Biochemist: An arginine stands out from a helix of our target, peptidyl-tRNA hydrolase, at a site that mixes charged and nonpolar residues.

The target sequence: MVLVTRDDLKLSKGKLAAQCSHAAVHCAMKAKKKAARLYERWNNLGARKIVLRADDEAHLRQLYAKALEGGLVCDLVKDAGHTEIPPGTVTVLGVGPAPRSAVDAITGDLKLL

The starting minibinder, 63 residues long: SEEDRRFIQAYKDIQNAPGISAAKEIAKKIREEYKQGLISKDDKEDYLALYEDNKERLEKLNQ

The predicted pose of the binder on its target:
Amino acid sequence: MVLVTRDDLKLSKGKLAAQCSHAAVHCAMKAKKKAARLYERWNNLGARKIVLRADDEAHLRQLYAKALEGGLVCDLVKDAGHTEIPPGTVTVLGVGPAPRSAVDAITGDLKLL
Amino acid sequence: SEEDRRFIQAYKDIQNAPGISAAKEIAKKIREEYKQGLISKDDKEDYLALYEDNKERLEKLNQ
């Protein structure tokens, strides 16, 4: 599972952690329904998550479109507007769990957070 | 890249296999790619897990 953040959005550590956690929970729940055996492998092997950096919202949406076209489990998180940023702001893209080669084909050129 | 497109397409093909015979051919290709060193053991096992999920769906449709 990969969680893609925005470099242009200067979230506090707590807010960023919460947004990444939301993406991870939603992706895990989707995977459990859609691809139960793939999900169980990922979960039993330690539920590995890698956090990456994208440039901006347009970059997140481009990656999201690639994930959707490939039929990968993914989730585009929007903030509910509780604090630092406008309501409906896209914050994090979750992709997977899925085979590492398939996830890396979408996000493999991104840097670690 | 062409390799990136291949991996995404492989994932898509497993999910969209039109029948059990096509799904089994995809699984054979996954195992062959592993033997050739083209994918890791973890990738092979993940692709085969996805294949098993899809094969089970296809078997129920044939009942």

Structural biologist: That is target R37, which faces binder helix 3, while binder helix 1 lies across target L72 and A105. Every structure and binding effect here is computed, not measured. Each candidate is compared with the parent sequence, the best design so far.

Biochemist: Does the candidate with L50E and E52S lose or gain predicted affinity?

Structural biologist: It loses a great deal. On helix 3, position 50 still only grazes target A35 and L38, and position 52 still rests on target R37. A carboxylate near leucine may be unwelcome, but neither edit is isolated.

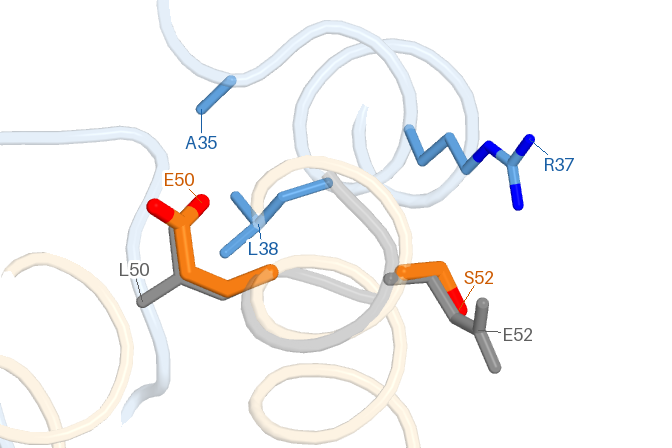
L50E and E52S beside target A35, R37 and L38, with old side chains gray, new ones orange and target residues blue. Each close-up shows one of several predicted models, with close polar atoms joined by dashes; the discussion ignores those that don't recur across predictions.

Biochemist: Would D4I with F7L compromise the modelled hold?

Structural biologist: Yes, it probably weakens. These helix 1 positions still touch target A105 and S101 respectively, so the contacts don't explain the decline.

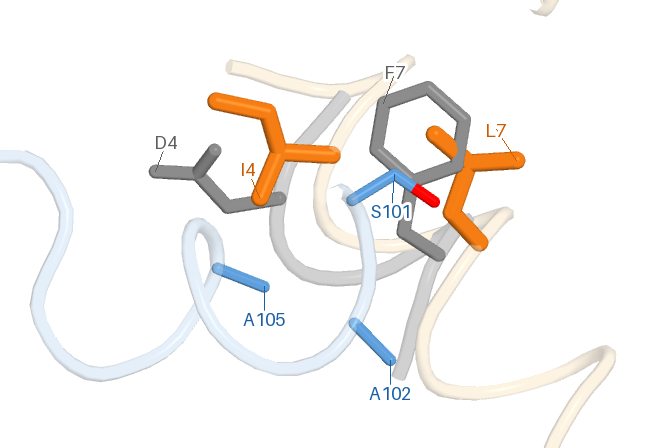
D4I and F7L with target S101, A102 and A105.

Biochemist: In what direction, if any, would D4L move binding?

Structural biologist: Upward, in the prediction. Leucine meets target A105 as aspartate does, but a nonpolar side chain presumably suits that methyl group better. D4L joins the parent sequence.

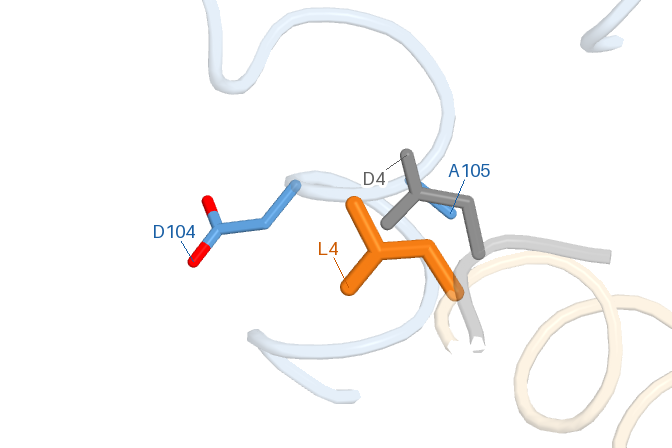
D4L with target D104 and A105.

Biochemist: Any binding benefit from I8F with N54Q?

Structural biologist: Yes, a predicted benefit, and both carry forward. On helix 1, phenylalanine keeps isoleucine's contacts with target G70, A105 and I106 and adds K66 and L72. Position 54, on helix 3, has no lasting target contact either way. The broader ring is the likelier cause, though the edits come together.

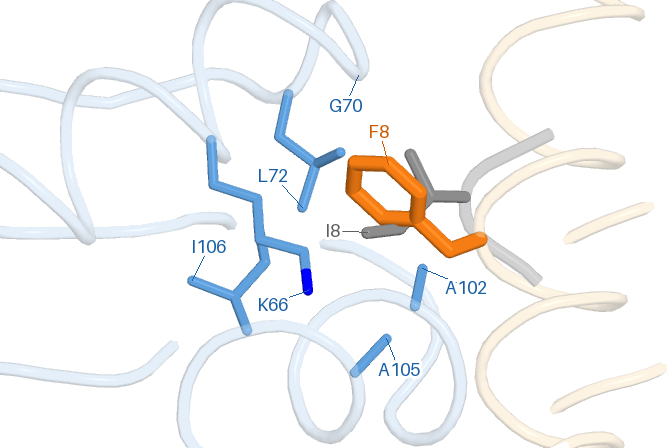
I8F among target K66, G70, L72, A105 and I106.

Biochemist: Can the D53W candidate out-bind the parent sequence?

Structural biologist: No, it is predicted to fall far short. Binder D53, on helix 3, forms a salt bridge with target R37 and hydrogen bonds to the backbone of R37 and L38. Tryptophan spreads over target K34 through R37 and bonds to the K34 backbone, apparently a poor exchange.

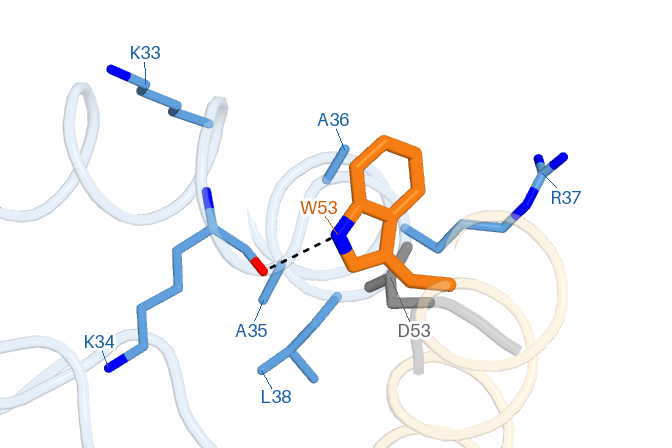
D53W with target K34, A35, A36, R37 and L38.

Biochemist: If we make F8G, do we lose affinity?

Structural biologist: Yes, computed affinity falls sharply. The ring's packing disappears, leaving a faint touch on target A105. Glycine may also destabilize helix 1.

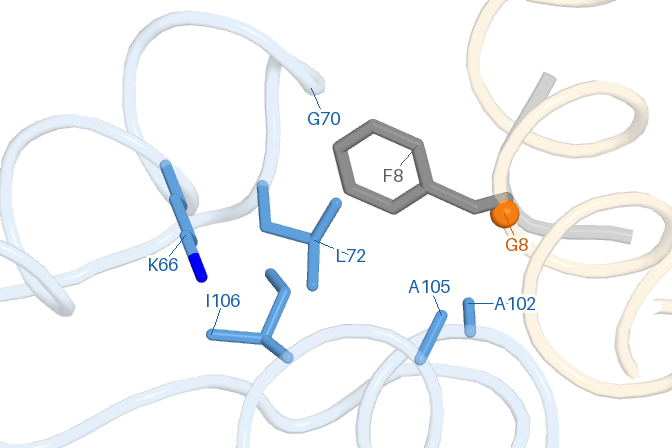
F8G with target K66, G70, L72, A105 and I106.

Biochemist: Does pairing F7L with D53V lose or gain affinity?

Structural biologist: The predicted loss is large. Binder L7 keeps the contact with target S101. Valine stays against target A35 and R37 but cannot make aspartate's polar bonds. That echoes D53W, although F7L may contribute.

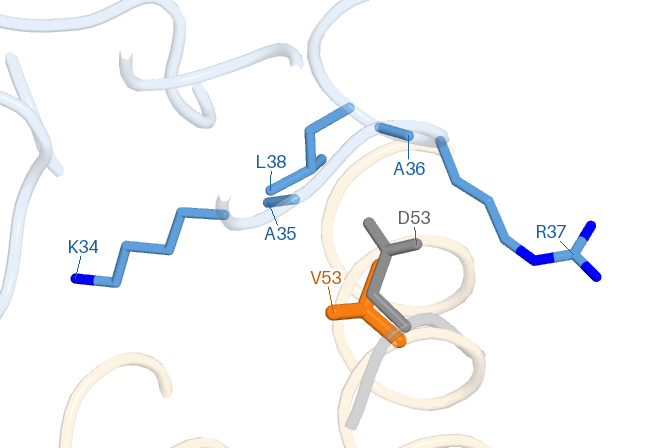
D53V with target A35, R37 and L38.

Biochemist: Would Y11M with Y47E compromise the hold?

Structural biologist: Yes, severely, as modelled. Binder Y11, on helix 1, lies against target L72, A98, P99 and A102, and methionine loses A98. On helix 3, glutamate keeps tyrosine's contact with target P99 but drops its hydrogen bond to S101. Either edit could be responsible.

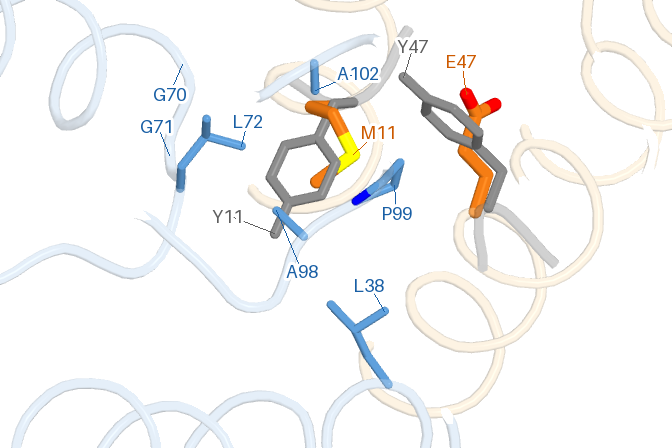
Y11M and Y47E with target L72, A98, P99 and A102.

Biochemist: Which way, if any, would Y11Q move binding?

Structural biologist: Steeply downward, by prediction. Glutamine gains a hydrogen bond to the target G71 backbone, but of tyrosine's packing partners only L72 remains. An amide may be ill suited to this nonpolar patch.

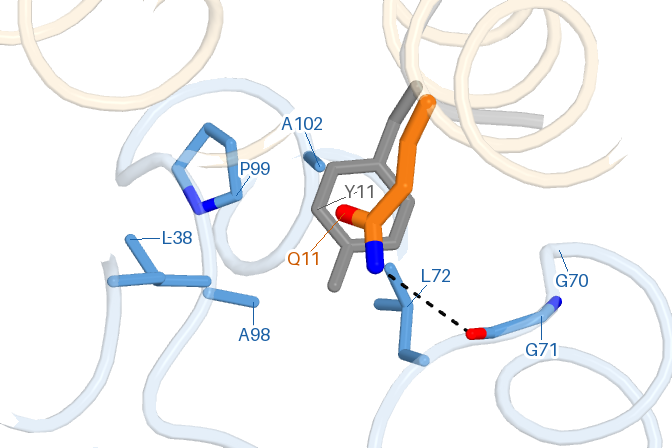
Y11Q with target G71, L72, A98, P99 and A102.

Biochemist: Any benefit from D42N?

Structural biologist: No benefit and no harm are predicted. On helix 3, aspartate only brushes target R41, whereas asparagine hydrogen-bonds to it. An exposed bond competes with water and may be worth little. The parent sequence stays.

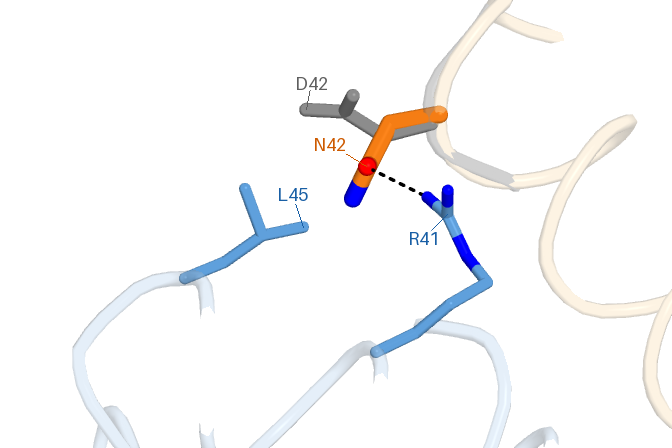
D42N with target R41 and L45.

Biochemist: Can the Y11L candidate out-bind the parent sequence?

Structural biologist: No, its computed binding falls far short. Leucine retains target L72, P99 and A102 but loses A98. Being hydrophobic is seemingly not enough here.

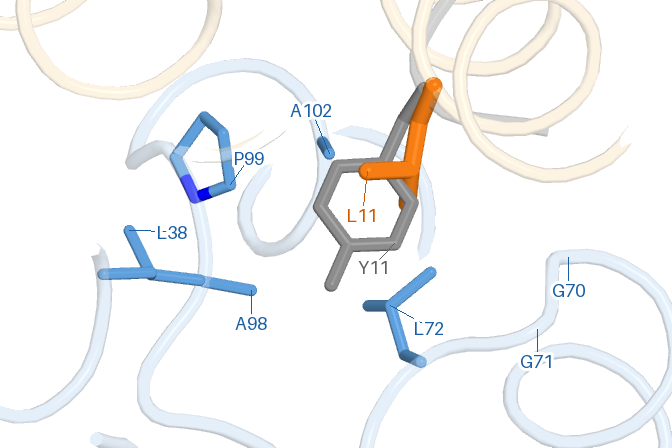
Y11L with target L72, A98, P99 and A102.

Biochemist: If we make D43P and E52Y, do we lose affinity?

Structural biologist: Yes, predicted affinity drops heavily. Binder D43, on helix 3, hydrogen-bonds to the backbone of target R100 and S101 and to the S101 side chain. Proline loses those bonds and scarcely reaches S101, while position 52 stays against target R37. I suspect D43P, though it isn't isolated.

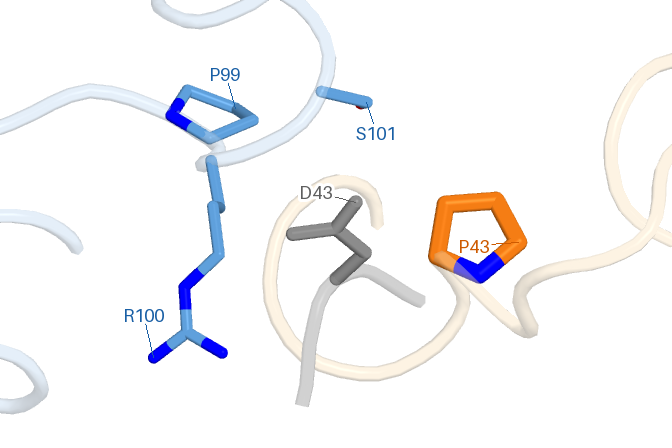
D43P with target P99, R100 and S101.

Biochemist: Does the L4P candidate lose or gain affinity?

Structural biologist: It loses affinity in the model. Leucine spans target S101, D104 and A105, whereas proline reaches only A105 and may also disturb helix 1.

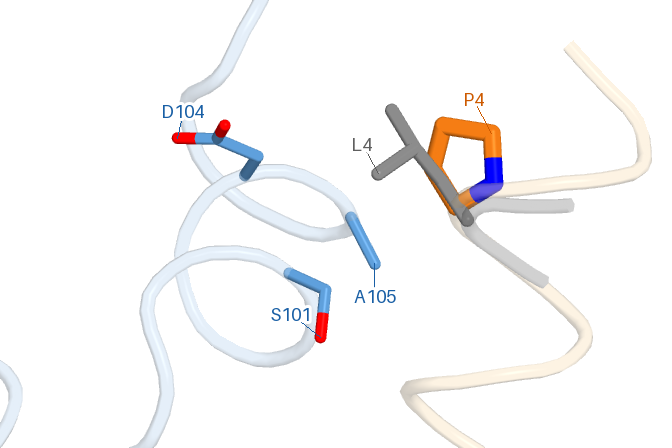
L4P with target S101, D104 and A105.

Biochemist: Would Y11A compromise the hold?

Structural biologist: Unlikely; the predicted hold stays about the same, and the parent sequence keeps tyrosine. Alanine gives up the ring's packing and merely skims target L72 and A102. Binder Y47 gains a hydrogen bond to the target A102 backbone, which might compensate, but the contacts don't fully explain this tolerance.

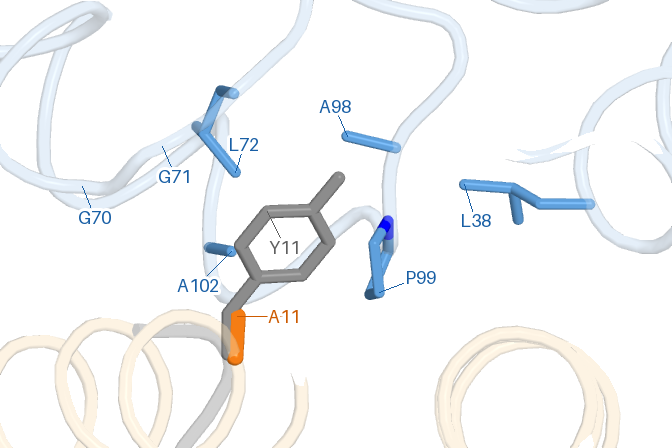
Y11A with target L72, A98, P99 and A102.

Biochemist: In what direction, if any, would K12D move binding?

Structural biologist: Far downward, as computed. This helix 1 lysine lies along target E69 and G70 and forms a salt bridge with E69. Aspartate hardly reaches either, and its charge probably repels the glutamate.

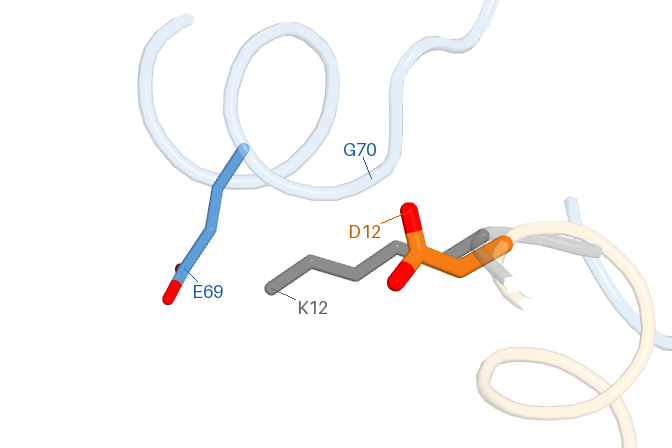
K12D with target E69 and G70.

Biochemist: Any binding benefit from Y11T?

Structural biologist: None; it is a large predicted liability. Of tyrosine's partners, threonine keeps only target L72. Since alanine is tolerated, lost packing can't be the whole explanation. Perhaps mid-sized side chains fit awkwardly without replacing the ring.

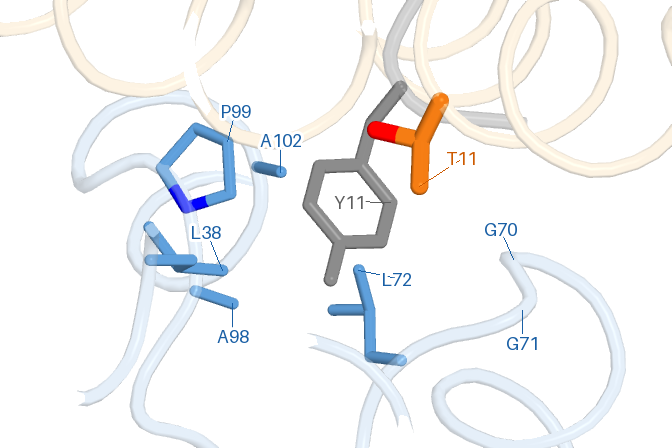
Y11T with target L72, A98, P99 and A102.

Biochemist: Can the E56D candidate out-bind the parent sequence?

Structural biologist: No, a tie is predicted, so the edit isn't kept. Either acid on helix 3 forms a salt bridge with target R37. Binder D53 and K12 lose their bridges to target R37 and E69, suggesting that neither pairing is indispensable.

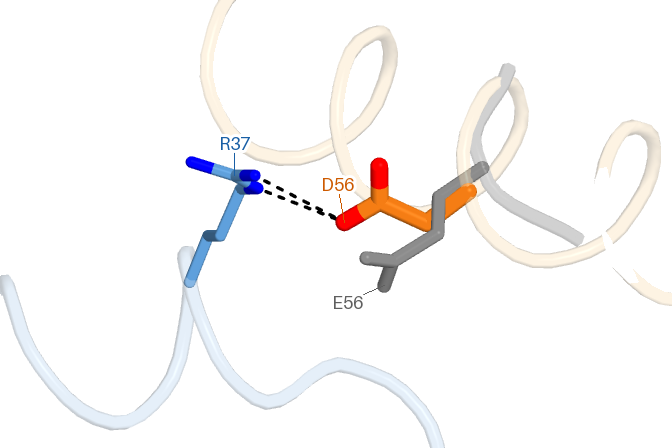
E56D with target R37.

Biochemist: If we make F7S, do we lose affinity?

Structural biologist: Yes, expected affinity falls. Serine still touches target S101 and even adds a hydrogen bond to it, so the contacts offer no clear reason.

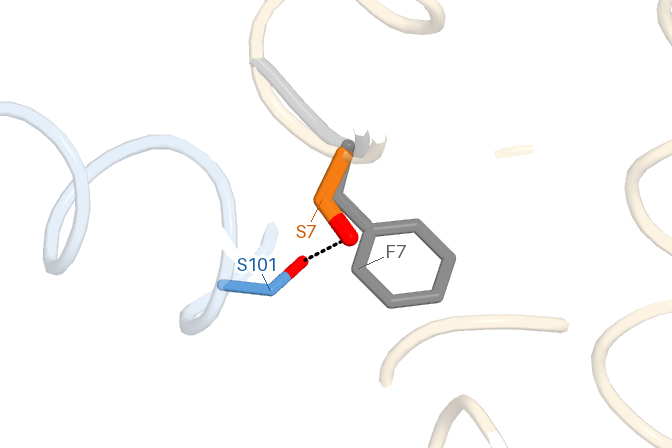
F7S with target S101.

Biochemist: Which design comes out best overall?

Structural biologist: The one carrying D4L, I8F and N54Q. It is predicted to bind far better than the start, with a confidently modelled interface.

Its sequence: SEELRRFFQAYKDIQNAPGISAAKEIAKKIREEYKQGLISKDDKEDYLALYEDQKERLEKLNQ

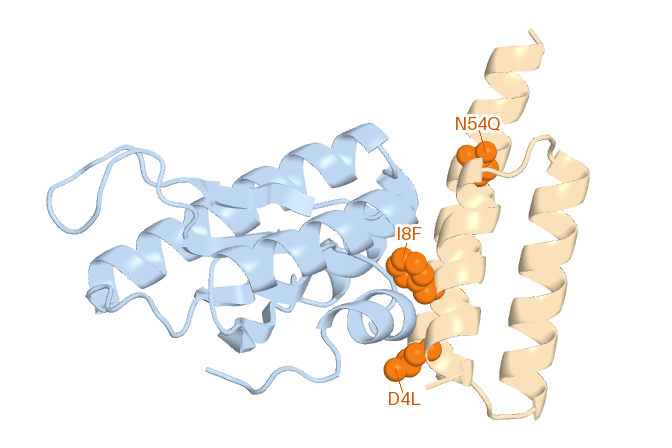
The whole final complex, with the target pale blue, the binder pale orange and side chains that differ from the start as orange spheres.

Biochemist: So what does this target want from a binder?

Structural biologist: On binder helix 1, the predictions favor nonpolar coverage: leucine at 4 against target A105, phenylalanine at 7 beside target S101, and phenylalanine at 8 reaching target L72 and I106. Position 11 suits tyrosine and tolerates alanine, while lysine at 12 complements target E69.

On helix 3, they favor aspartates at 43 and 53, hydrogen-bonded to the target backbone at R100 and S101 and at R37 and L38 respectively, though the evidence for 43 comes from paired edits. Binder positions 42 and 56 accept conservative changes.

They disfavor proline at 4, serine at 7, glycine at 8, mid-sized replacements at 11, aspartate at 12 and hydrophobic residues at 53. An added contact or hydrogen bond does not by itself promise better predicted binding.